# Tuning a minibinder against a nucleotidyl transferase domain

The target is a polymerase nucleotidyl transferase domain-containing protein from Gimesia chilikensis, and the sequence used here may be just one domain of it. The site combines the N-terminal helical region, hydrophobic side chains on nearby strands, and loops that include a proline-rich C-terminal tail.

Target sequence: MKARRLHTTLDAFQEAAEVIRKYAGKYGDDIICHGGRAKGKLTDFDFAVRVSPEEFEKLIRKRFGNPNPGSAKFRTMEEAIRQGRIHAGEAGLRGLRNKLIKILGDYVDPGVDKKIDISIIRRGFKFDKGPRVPILP

Starting minibinder, 93 residues: MRSLSDLPEDPEALRKMVRDIRGIMDSAESFEELLESLRRYARSIDPAKDPELRRLVEEHVRQLEEAAAEGASDDLLAMGVFSLINYIRRRAQ

Structure prediction before any mutation:
């Protein structure tokens, strides 16, 4: 693919990087974009802030507290721990995800329901695999 | 205080760097050529004048090359290059 196509999309990608720095930078500067769906759909962007295992455990306690066993919050916490991933909603990043969808929506395949996301992931764990591109904050 | 490692970046030099990287993107016929040109460009950054910026650009390119070897798409690699341009533009301001 010629790099000329890339030049014409530069402003949207630059805006995306800027809002990620602004709203997700509080979790760290180790920001990536996964390429898992990129080969199949070319326009899907799955962003993540990678944090150390220690920081991930601290964030779990901060975001979930000590929920009662059997509660929906407890189940969500257990899933986050098992996956090594805190979704945008639980990380307080829902607003950022909505901004990214608006900024990058024109570059995503319109037939794909799941297109743009951001999460916090435990470094070296389940979702820290495969092609990953650094996003400078 | 005077130290080569402590010299502030010249905003006009940073804006020139943005133009240079955009020029590389415009002229490259493939992502392999793009990444090779960016690596060569990073090595041309004077380490005595801006060693932190040179190191950052070199490491970023190395990570993009690693992602490409792992099968990252052109669109994903482009996101990485754009984030570098955005970073340098912010430092020029």
């Amino acid at each position: 693919m010629k790099a000329r196509r890339l030049h014409t999309t530069l402003d949207a990608f630059q805006e995306a990087a800027e809002v990620i720095r602004k709203y997700a930078g509080k979790y760290g500067d180790d920001i990536i974009c996964h390429g898992g769906r990129a080969k199949g759909k070319l326009t899907d962007f799955d962003f993540a802030v990678r944090v150390s295992p220690e920081e991930f455990e601290k964030l779990i306690r901060k975001r979930f507290g000590n929920p009662n066993p059997g509660s929906a919050k407890f189940r969500t916490m257990e899933e986050a721990i098992r996956q090594g991933r805190i979704h945008a909603g639980e990380a307080g990043l829902r607003g950022l995800r909505n901004k990214l969808i608006k900024i990058l929506g024109d570059y995503v395949d319109p037939g794909v329901d799941k297109k743009i996301d951001i999460s916090i992931i435990r470094r070296g764990f389940k979702f820290d695999k495969g092609p990953r591109v650094p996003i400078l904050p | 205080m005077r130290s080569l490692s402590d010299l502030p970046e010249d905003p006009e030099a940073l804006r020139k760097m943005v133009r240079d990287i955009r020029g590389i993107m415009d002229s490259a016929e493939s992502f392999e050529e793009l990444l090779e040109s960016l690596r060569r460009y990073a090595r041309s950054i004077d380490p005595a004048k801006d060693p932190e910026l040179r190191r950052l650009v070199e490491e970023h390119v190395r990570q993009l090359e690693e992602a490409a070897a792992e099968g990252a798409s052109d669109d994903l690699l482009a996101m990485g290059v754009f984030s570098l341009i955005n970073y340098i533009r912010r430092r020029a301001q």

Every structure and binding outcome here is a computational prediction, with no assay behind it. Each variant makes swaps in the binder and is compared with the baseline, the best design so far. Swaps carry forward only when a variant beats that baseline.

## 1. His60Gly + Leu76Tyr

Problem: Would His60Gly + Leu76Tyr bind better or worse than the baseline?

Solution: Far worse, in the prediction. In the baseline, binder His60 rests on target Pro134 and Leu136, while binder Leu76 fits against target Cys33, His34, Gly35 and Val133. The variant cannot be placed reliably. Glycine may loosen helix 3 and tyrosine may crowd the site, but their effects can't be separated.

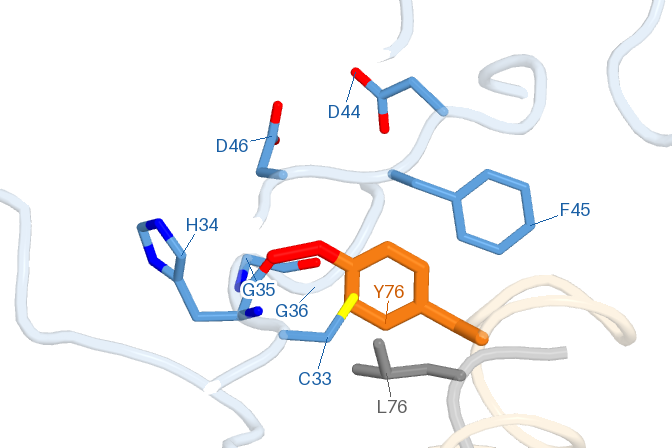
Leu76Tyr near target Cys33, His34 and Gly35, with the old side chain gray, the new one orange and target residues blue. These views use one predicted model apiece and draw its polar contacts as dashes; some don't hold up in repeat predictions, and the text doesn't count them.

## 2. Asp74Arg + Phe82Tyr

Problem: Is predicted binding lower or higher after Asp74Arg + Phe82Tyr?

Solution: Essentially the same, so the baseline stays. Binder position 74 lets go of target Met1. Binder Tyr82 keeps phenylalanine's contacts with target Leu6, Leu10 and Phe13, adding Thr9 and a hydrogen bond to the Leu6 backbone. Keeping the aromatic ring probably preserves what matters.

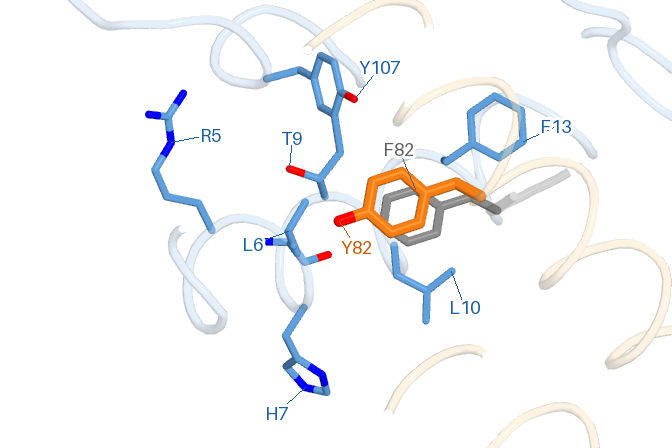
Phe82Tyr beside target Leu6, Thr9, Leu10 and Phe13.

## 3. Leu77Trp + Asn86Lys

Problem: Does Leu77Trp + Asn86Lys improve predicted binding?

Solution: No, it is a large regression. Both original side chains only graze the target. Binder Lys86 gains a salt bridge to target Glu18, but the tryptophan finds no steady partner. The binder shifts, losing contacts with target Leu6 and Phe45 that may be worth more than the new charge pair.

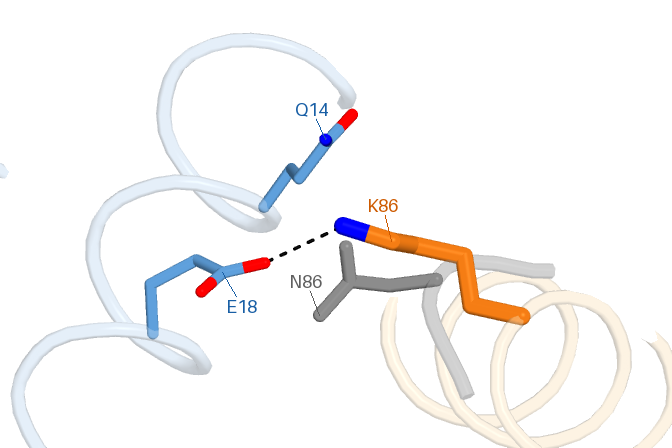
Asn86Lys with target Gln14 and Glu18.

## 4. Leu76Gln + Arg90Ala

Problem: Does Leu76Gln + Arg90Ala hurt binding?

Solution: Yes, predicted binding suffers badly, and no dependable pose emerges. Glutamine puts a polar amide where leucine meets target Cys33 and Val133. Alanine removes an arginine that lies along target Arg21 and hydrogen-bonds to the Pro137 backbone. Either loss could be responsible.

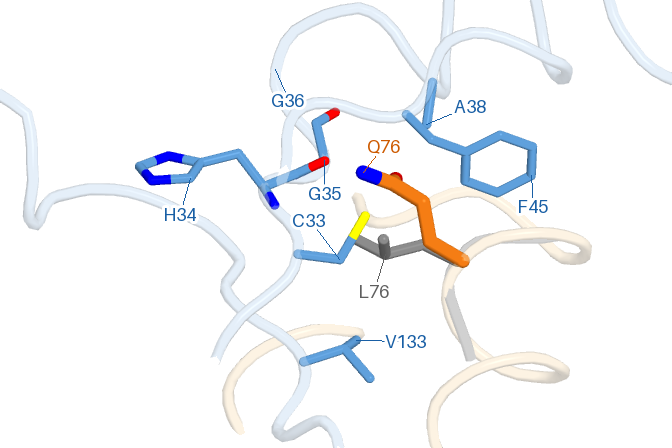
Leu76Gln, overlaid on the baseline pose, near target Cys33, His34 and Val133.

## 5. Leu76Phe + Met79Tyr

Problem: Does Leu76Phe + Met79Tyr weaken or strengthen the modelled association?

Solution: It weakens it greatly. Binder Met79 reaches target Phe13, Phe45, Phe47, Leu104 and Ile135, whereas tyrosine keeps only Phe13 and Phe45. Binder Phe76 loses target Cys33 and Gly35. Rigid rings seem to fit this hydrophobic patch less well than aliphatic chains.

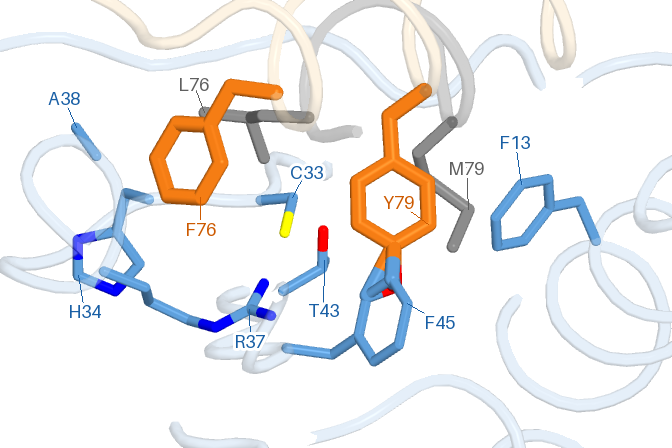
Leu76Phe + Met79Tyr among target Phe13, His34 and Phe45.

## 6. Ala67Asn + Glu70Asp

Problem: Would Ala67Asn + Glu70Asp be expected to bind better or worse than the baseline?

Solution: Worse. Binder Asn67 gains a hydrogen bond to the target Arg132 backbone, but the shorter acid at position 70 hardly reaches target Pro131. Binder Met79 and Ser83 also lose target Ile135, suggesting a poorer fit along the tail.

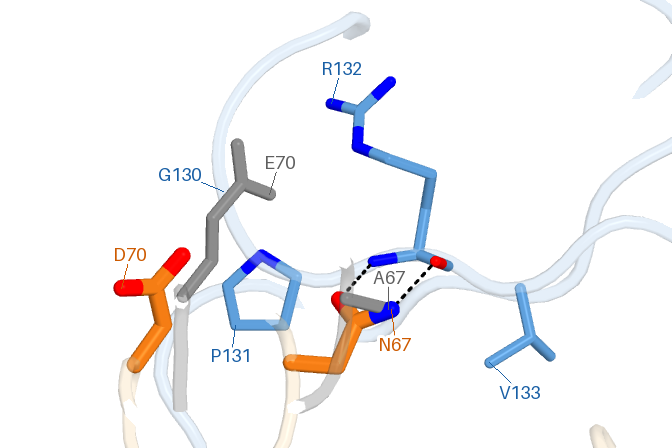
Ala67Asn + Glu70Asp beside target Pro131, Arg132 and Val133.

## 7. Ser3Arg + Ser5Arg

Problem: Is computed binding lower or higher after Ser3Arg + Ser5Arg?

Solution: Higher, and both swaps join the baseline. Neither loop position holds a steady target contact before or after. Elsewhere, binder Phe31, Leu76 and Met79 pick up target Met1, Pro131 and Cys33, respectively, while the methionine loses target Leu104. The contacts offer no direct explanation for the gain.

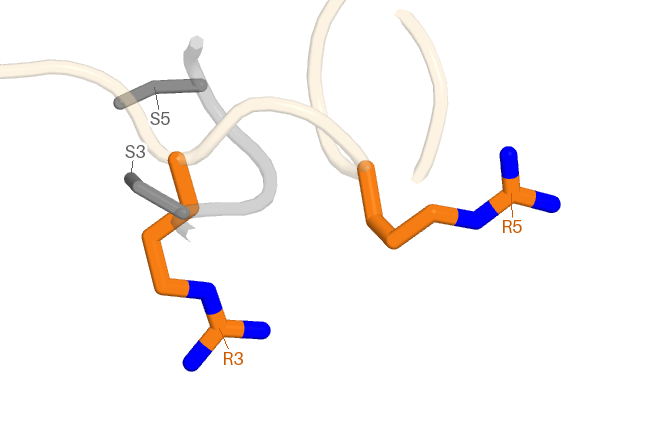
Ser3Arg + Ser5Arg, with no target residue near enough to draw.

## 8. Leu56Tyr + Glu70Asp

Problem: Is Leu56Tyr + Glu70Asp an improvement in binding?

Solution: No, a large regression is predicted. Binder position 56 still skims target Leu136, and position 70 still meets target Pro131. However, the binder moves, separating its Leu64, Leu76 and Met79 from target Val133, Pro131 and Cys33, respectively. The local contacts don't explain the drop.

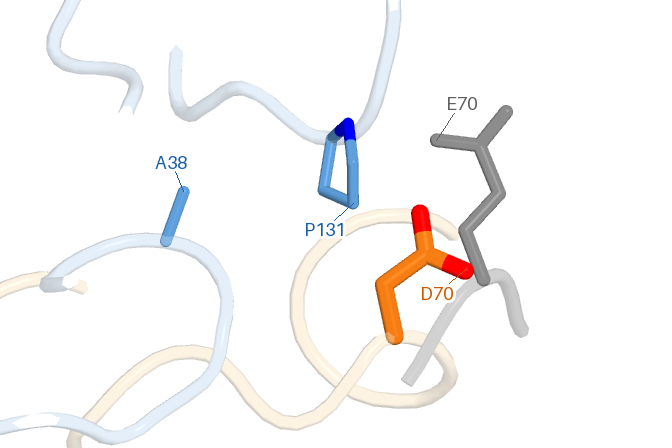
Glu70Asp near target Ala38 and Pro131.

## 9. Leu64Val + Gly80Phe

Problem: Does Leu64Val + Gly80Phe hurt predicted binding?

Solution: Yes, severely, leaving no trustworthy pose. In the baseline, binder Leu64 leans on target Val133, and binder Gly80 just brushes it. A phenyl ring may not fit in glycine's space, while valine is shorter than leucine and less comfortable in a helix.

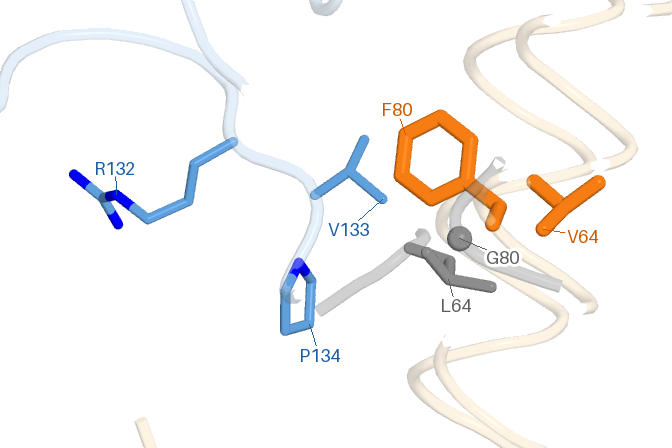
Leu64Val + Gly80Phe by target Arg132, Val133 and Pro134.

## 10. Ala28Gly + Tyr87Arg

Problem: Does Ala28Gly + Tyr87Arg weaken or strengthen the predicted association?

Solution: It weakens it. Binder position 28 loses a faint touch on target Met1. Position 87 trades packing against target Leu136 for a hydrogen bond to the Pro137 backbone, and the pose shifts. That bond may be a poor substitute for a ring covering a hydrophobic side chain.

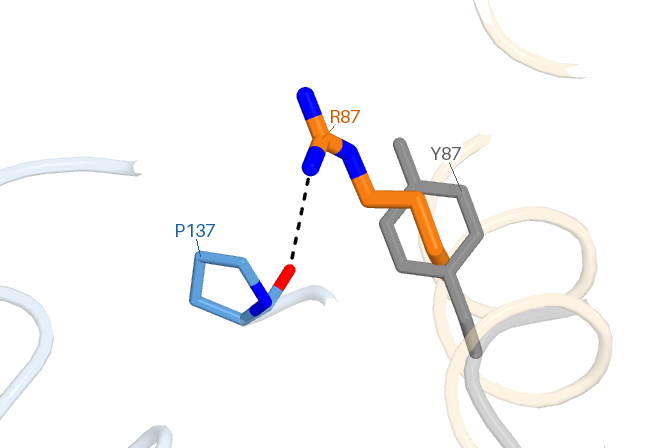
Tyr87Arg beside target Pro137.

## 11. Ser83Val + Arg89Ser

Problem: Would Ser83Val + Arg89Ser bind better or worse than the baseline?

Solution: Much worse, as modelled. Binder Ser83 hydrogen-bonds to the backbone of target Pro134 and Leu136; valine lies against the tail but has no hydroxyl to offer. Shortening binder Arg89 gives up target Leu10 and a hydrogen bond to Gln14. Both swaps remove polar anchors, a plausible cost.

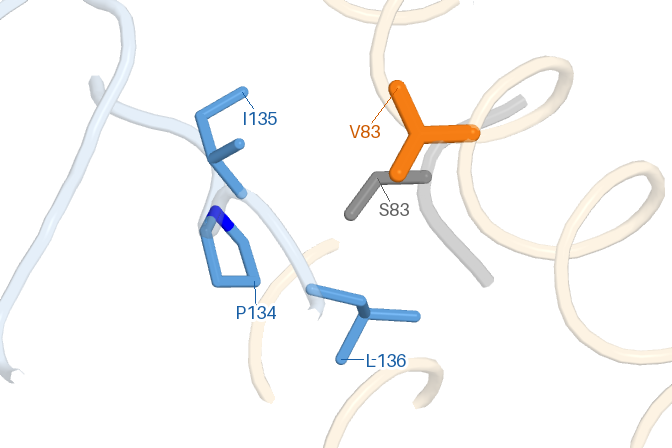
Ser83Val against target Pro134, Ile135 and Leu136.

## 12. Asp26Leu + Tyr87Leu

Problem: Is expected binding lower or higher after Asp26Leu + Tyr87Leu?

Solution: Far lower, and the binder's placement becomes uncertain. In the baseline, binder Asp26 touches target Ala3 and binder Tyr87 covers target Leu136. The cause is unclear without a pose, but greasier side chains are evidently not enough.

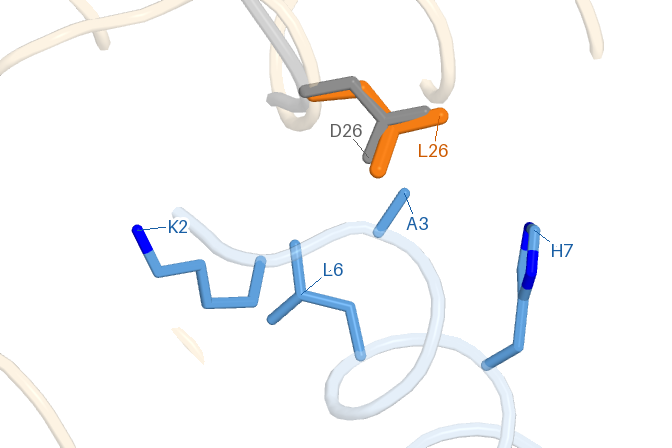
Asp26Leu, overlaid on the baseline pose, near target Ala3, Leu6 and His7.

## 13. Asp75Trp + Ser83Arg

Problem: Does Asp75Trp + Ser83Arg improve computed binding?

Solution: No, it is a major step back. Binder Trp75 reaches target Thr9, Thr43 and Phe45, where aspartate has no steady partner, and binder Arg83 keeps a hydrogen bond to the target Leu136 backbone. Yet binder His60 and Leu64 lose contacts with the tail. The added bulk may pry helix 3 away.

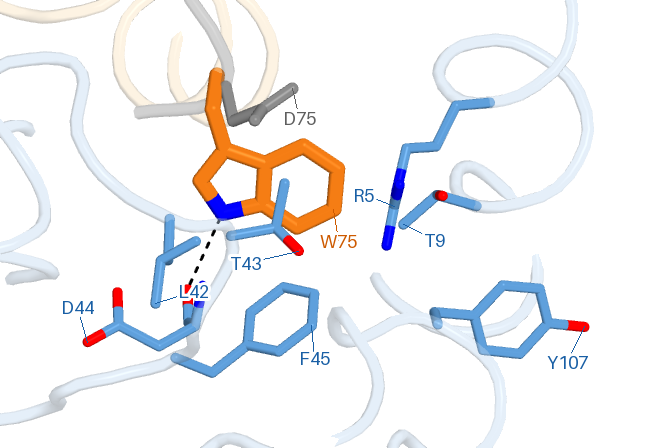
Asp75Trp among target Thr9, Thr43, Asp44 and Phe45.

## 14. Ser73Leu + Leu84Thr

Problem: Does Ser73Leu + Leu84Thr hurt binding?

Solution: Yes, the predicted loss is large, with no reliable pose. In the baseline, binder Ser73 grazes target Arg37 and binder Leu84 sits on target Leu136. Leucine may be too bulky for the loop, or the smaller, polar threonine may undermine helix 4's packing.

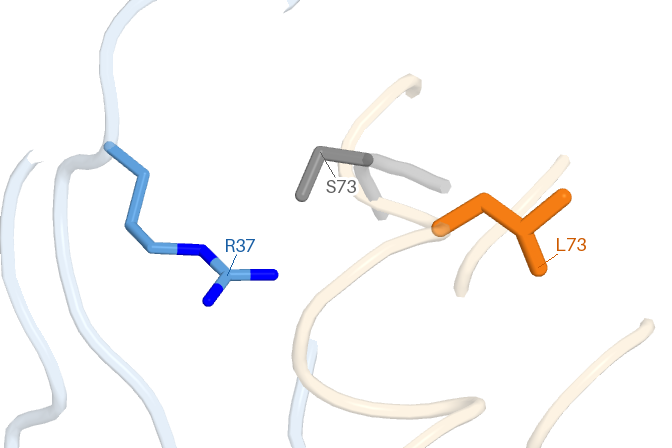
Ser73Leu, overlaid on the baseline pose, beside target Arg37.

## 15. Arg22Gln + Met79Leu

Problem: Does Arg22Gln + Met79Leu weaken or strengthen the computed association?

Solution: It weakens it sharply. Binder Leu79 keeps all of methionine's partners. Binder Arg22, however, hydrogen-bonds to target His7 and lies against His7 and Leu10, while glutamine scarcely reaches Leu10. That points toward position 22, though leucine's branched shape could also matter.

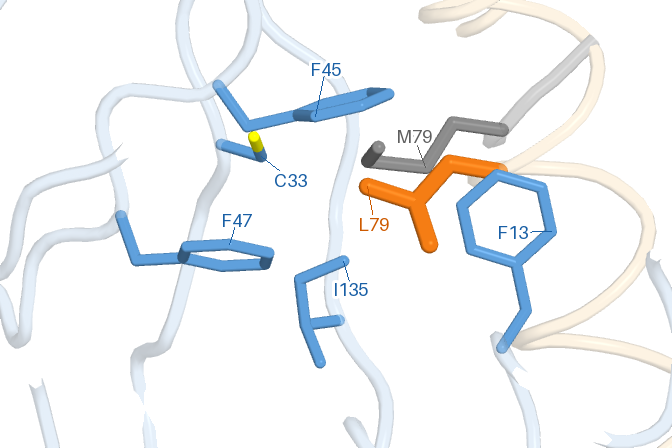
Met79Leu among target Phe13, Cys33, Phe45, Phe47 and Ile135.

## 16. Asp26Glu + Leu84Met

Problem: Would Asp26Glu + Leu84Met bind better or worse than the baseline?

Solution: Worse, by prediction. Binder Glu26 exchanges target Ala3 for a hydrogen bond to His7, and binder Met84 still meets target Leu136. Binder Ser83 loses its bond to the target Pro134 backbone, so even these conservative swaps may disturb the fit along the tail.

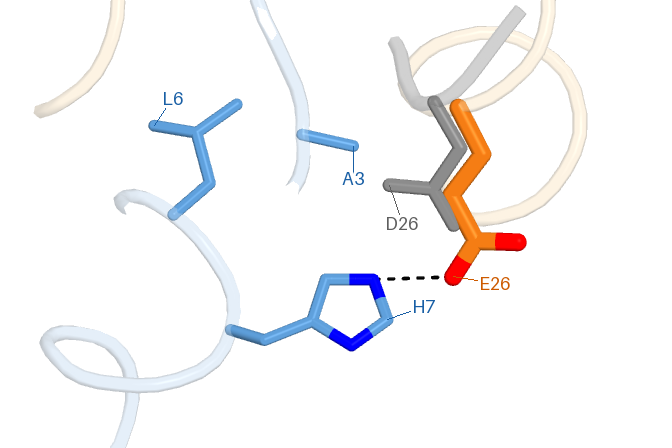
Asp26Glu near target Ala3, Leu6 and His7.

## 17. Leu56Phe + Glu70Ile

Problem: Is modelled binding lower or higher after Leu56Phe + Glu70Ile?

Solution: Much lower. Binder Phe56 sits more fully on target Leu136, and binder Ile70 retains target Pro131. The pose shifts, with losses at binder Leu64, Leu76 and Met79 like those in variant 8. Both variants put a ring at 56 and replace the glutamate at 70, so neither change can be singled out.

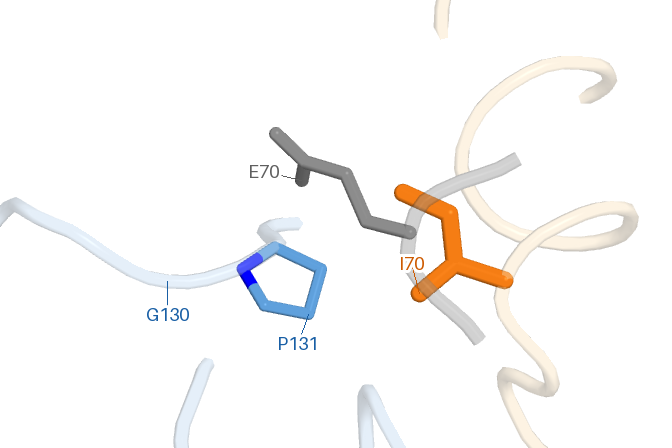
Glu70Ile beside target Gly130 and Pro131.

## 18. Asp75Pro + Phe82Arg

Problem: Does Asp75Pro + Phe82Arg represent an improvement in predicted binding?

Solution: No, a regression. Binder Pro75 finds target Leu42 and Phe45 as the pose moves. Binder Arg82 keeps target Leu10 and Phe13 but loses Leu6 and Thr9. A charged group probably suits this largely hydrophobic helix face less well than an aromatic ring.

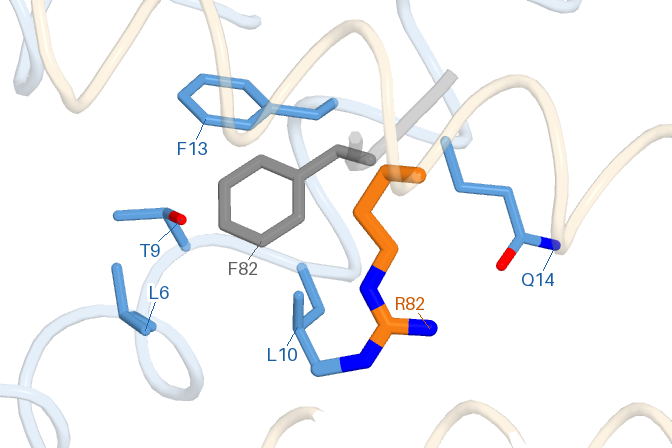
Phe82Arg near target Leu6, Thr9, Leu10 and Phe13.

## 19. Ser73Ala + Ala78Leu

Problem: Does Ser73Ala + Ala78Leu hurt predicted binding?

Solution: No, it helps, and both swaps are kept. Binder Leu78 reaches target Leu6, where the baseline's alanine has no steady contact. The pose shifts, and the backbones of binder Ala73 and Gly71 hydrogen-bond to those of target Arg37 and Gly40, respectively. Hydrophobic reach and loop pairing may both contribute, although similar pairing also appears in losing variants.

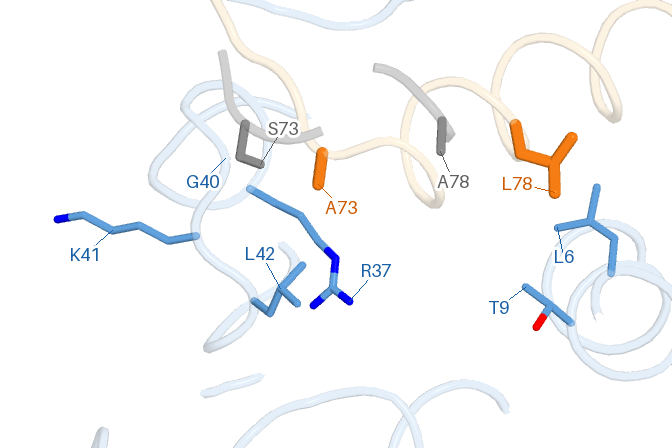
Ser73Ala + Ala78Leu with target Leu6, Arg37 and Gly40.

## What this target wants

The best design overall carries Ser3Arg + Ser5Arg + Ser73Ala + Ala78Leu. It is predicted to bind better than the start, with a confidently modelled interface.

Final sequence: MRRLRDLPEDPEALRKMVRDIRGIMDSAESFEELLESLRRYARSIDPAKDPELRRLVEEHVRQLEEAAAEGAADDLLLMGVFSLINYIRRRAQ

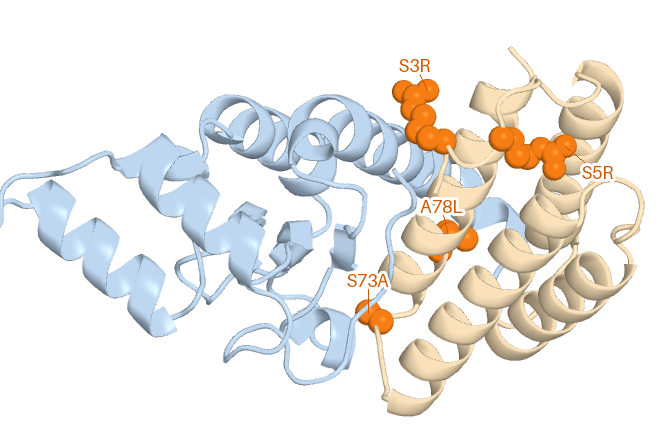
The final complex, with the target pale blue, the binder pale orange and side chains that differ from the start as orange spheres.

Because the swaps come in pairs, preferences at single positions are inferences. The predictions favor a hydrophobic face on binder helix 4, with aliphatic Leu76 and flexible Met79 filling the patch around target Cys33, Phe45 and Phe47. They also favor leucine at binder position 78 against target Leu6, and an aromatic ring at 82 against target Leu10 and Phe13.

Along the target's tail, they favor binder Ser83 as a small hydrogen-bond donor to the backbone, with binder His60, Leu84 and Tyr87 surrounding target Leu136. At the edges, they favor keeping binder Arg22, Glu70, Arg89 and Arg90, plus a small residue at 73 where the loops meet. The arginines at binder positions 3 and 5 help as a pair, for reasons that remain unclear.

The predictions disfavor variants that put rings at binder positions 56, 76, 77, 79 or 80, or polar side chains in place of Leu76 and Leu84. A new hydrogen bond or salt bridge is no guarantee of better predicted binding, especially when the established packing is disturbed to make it.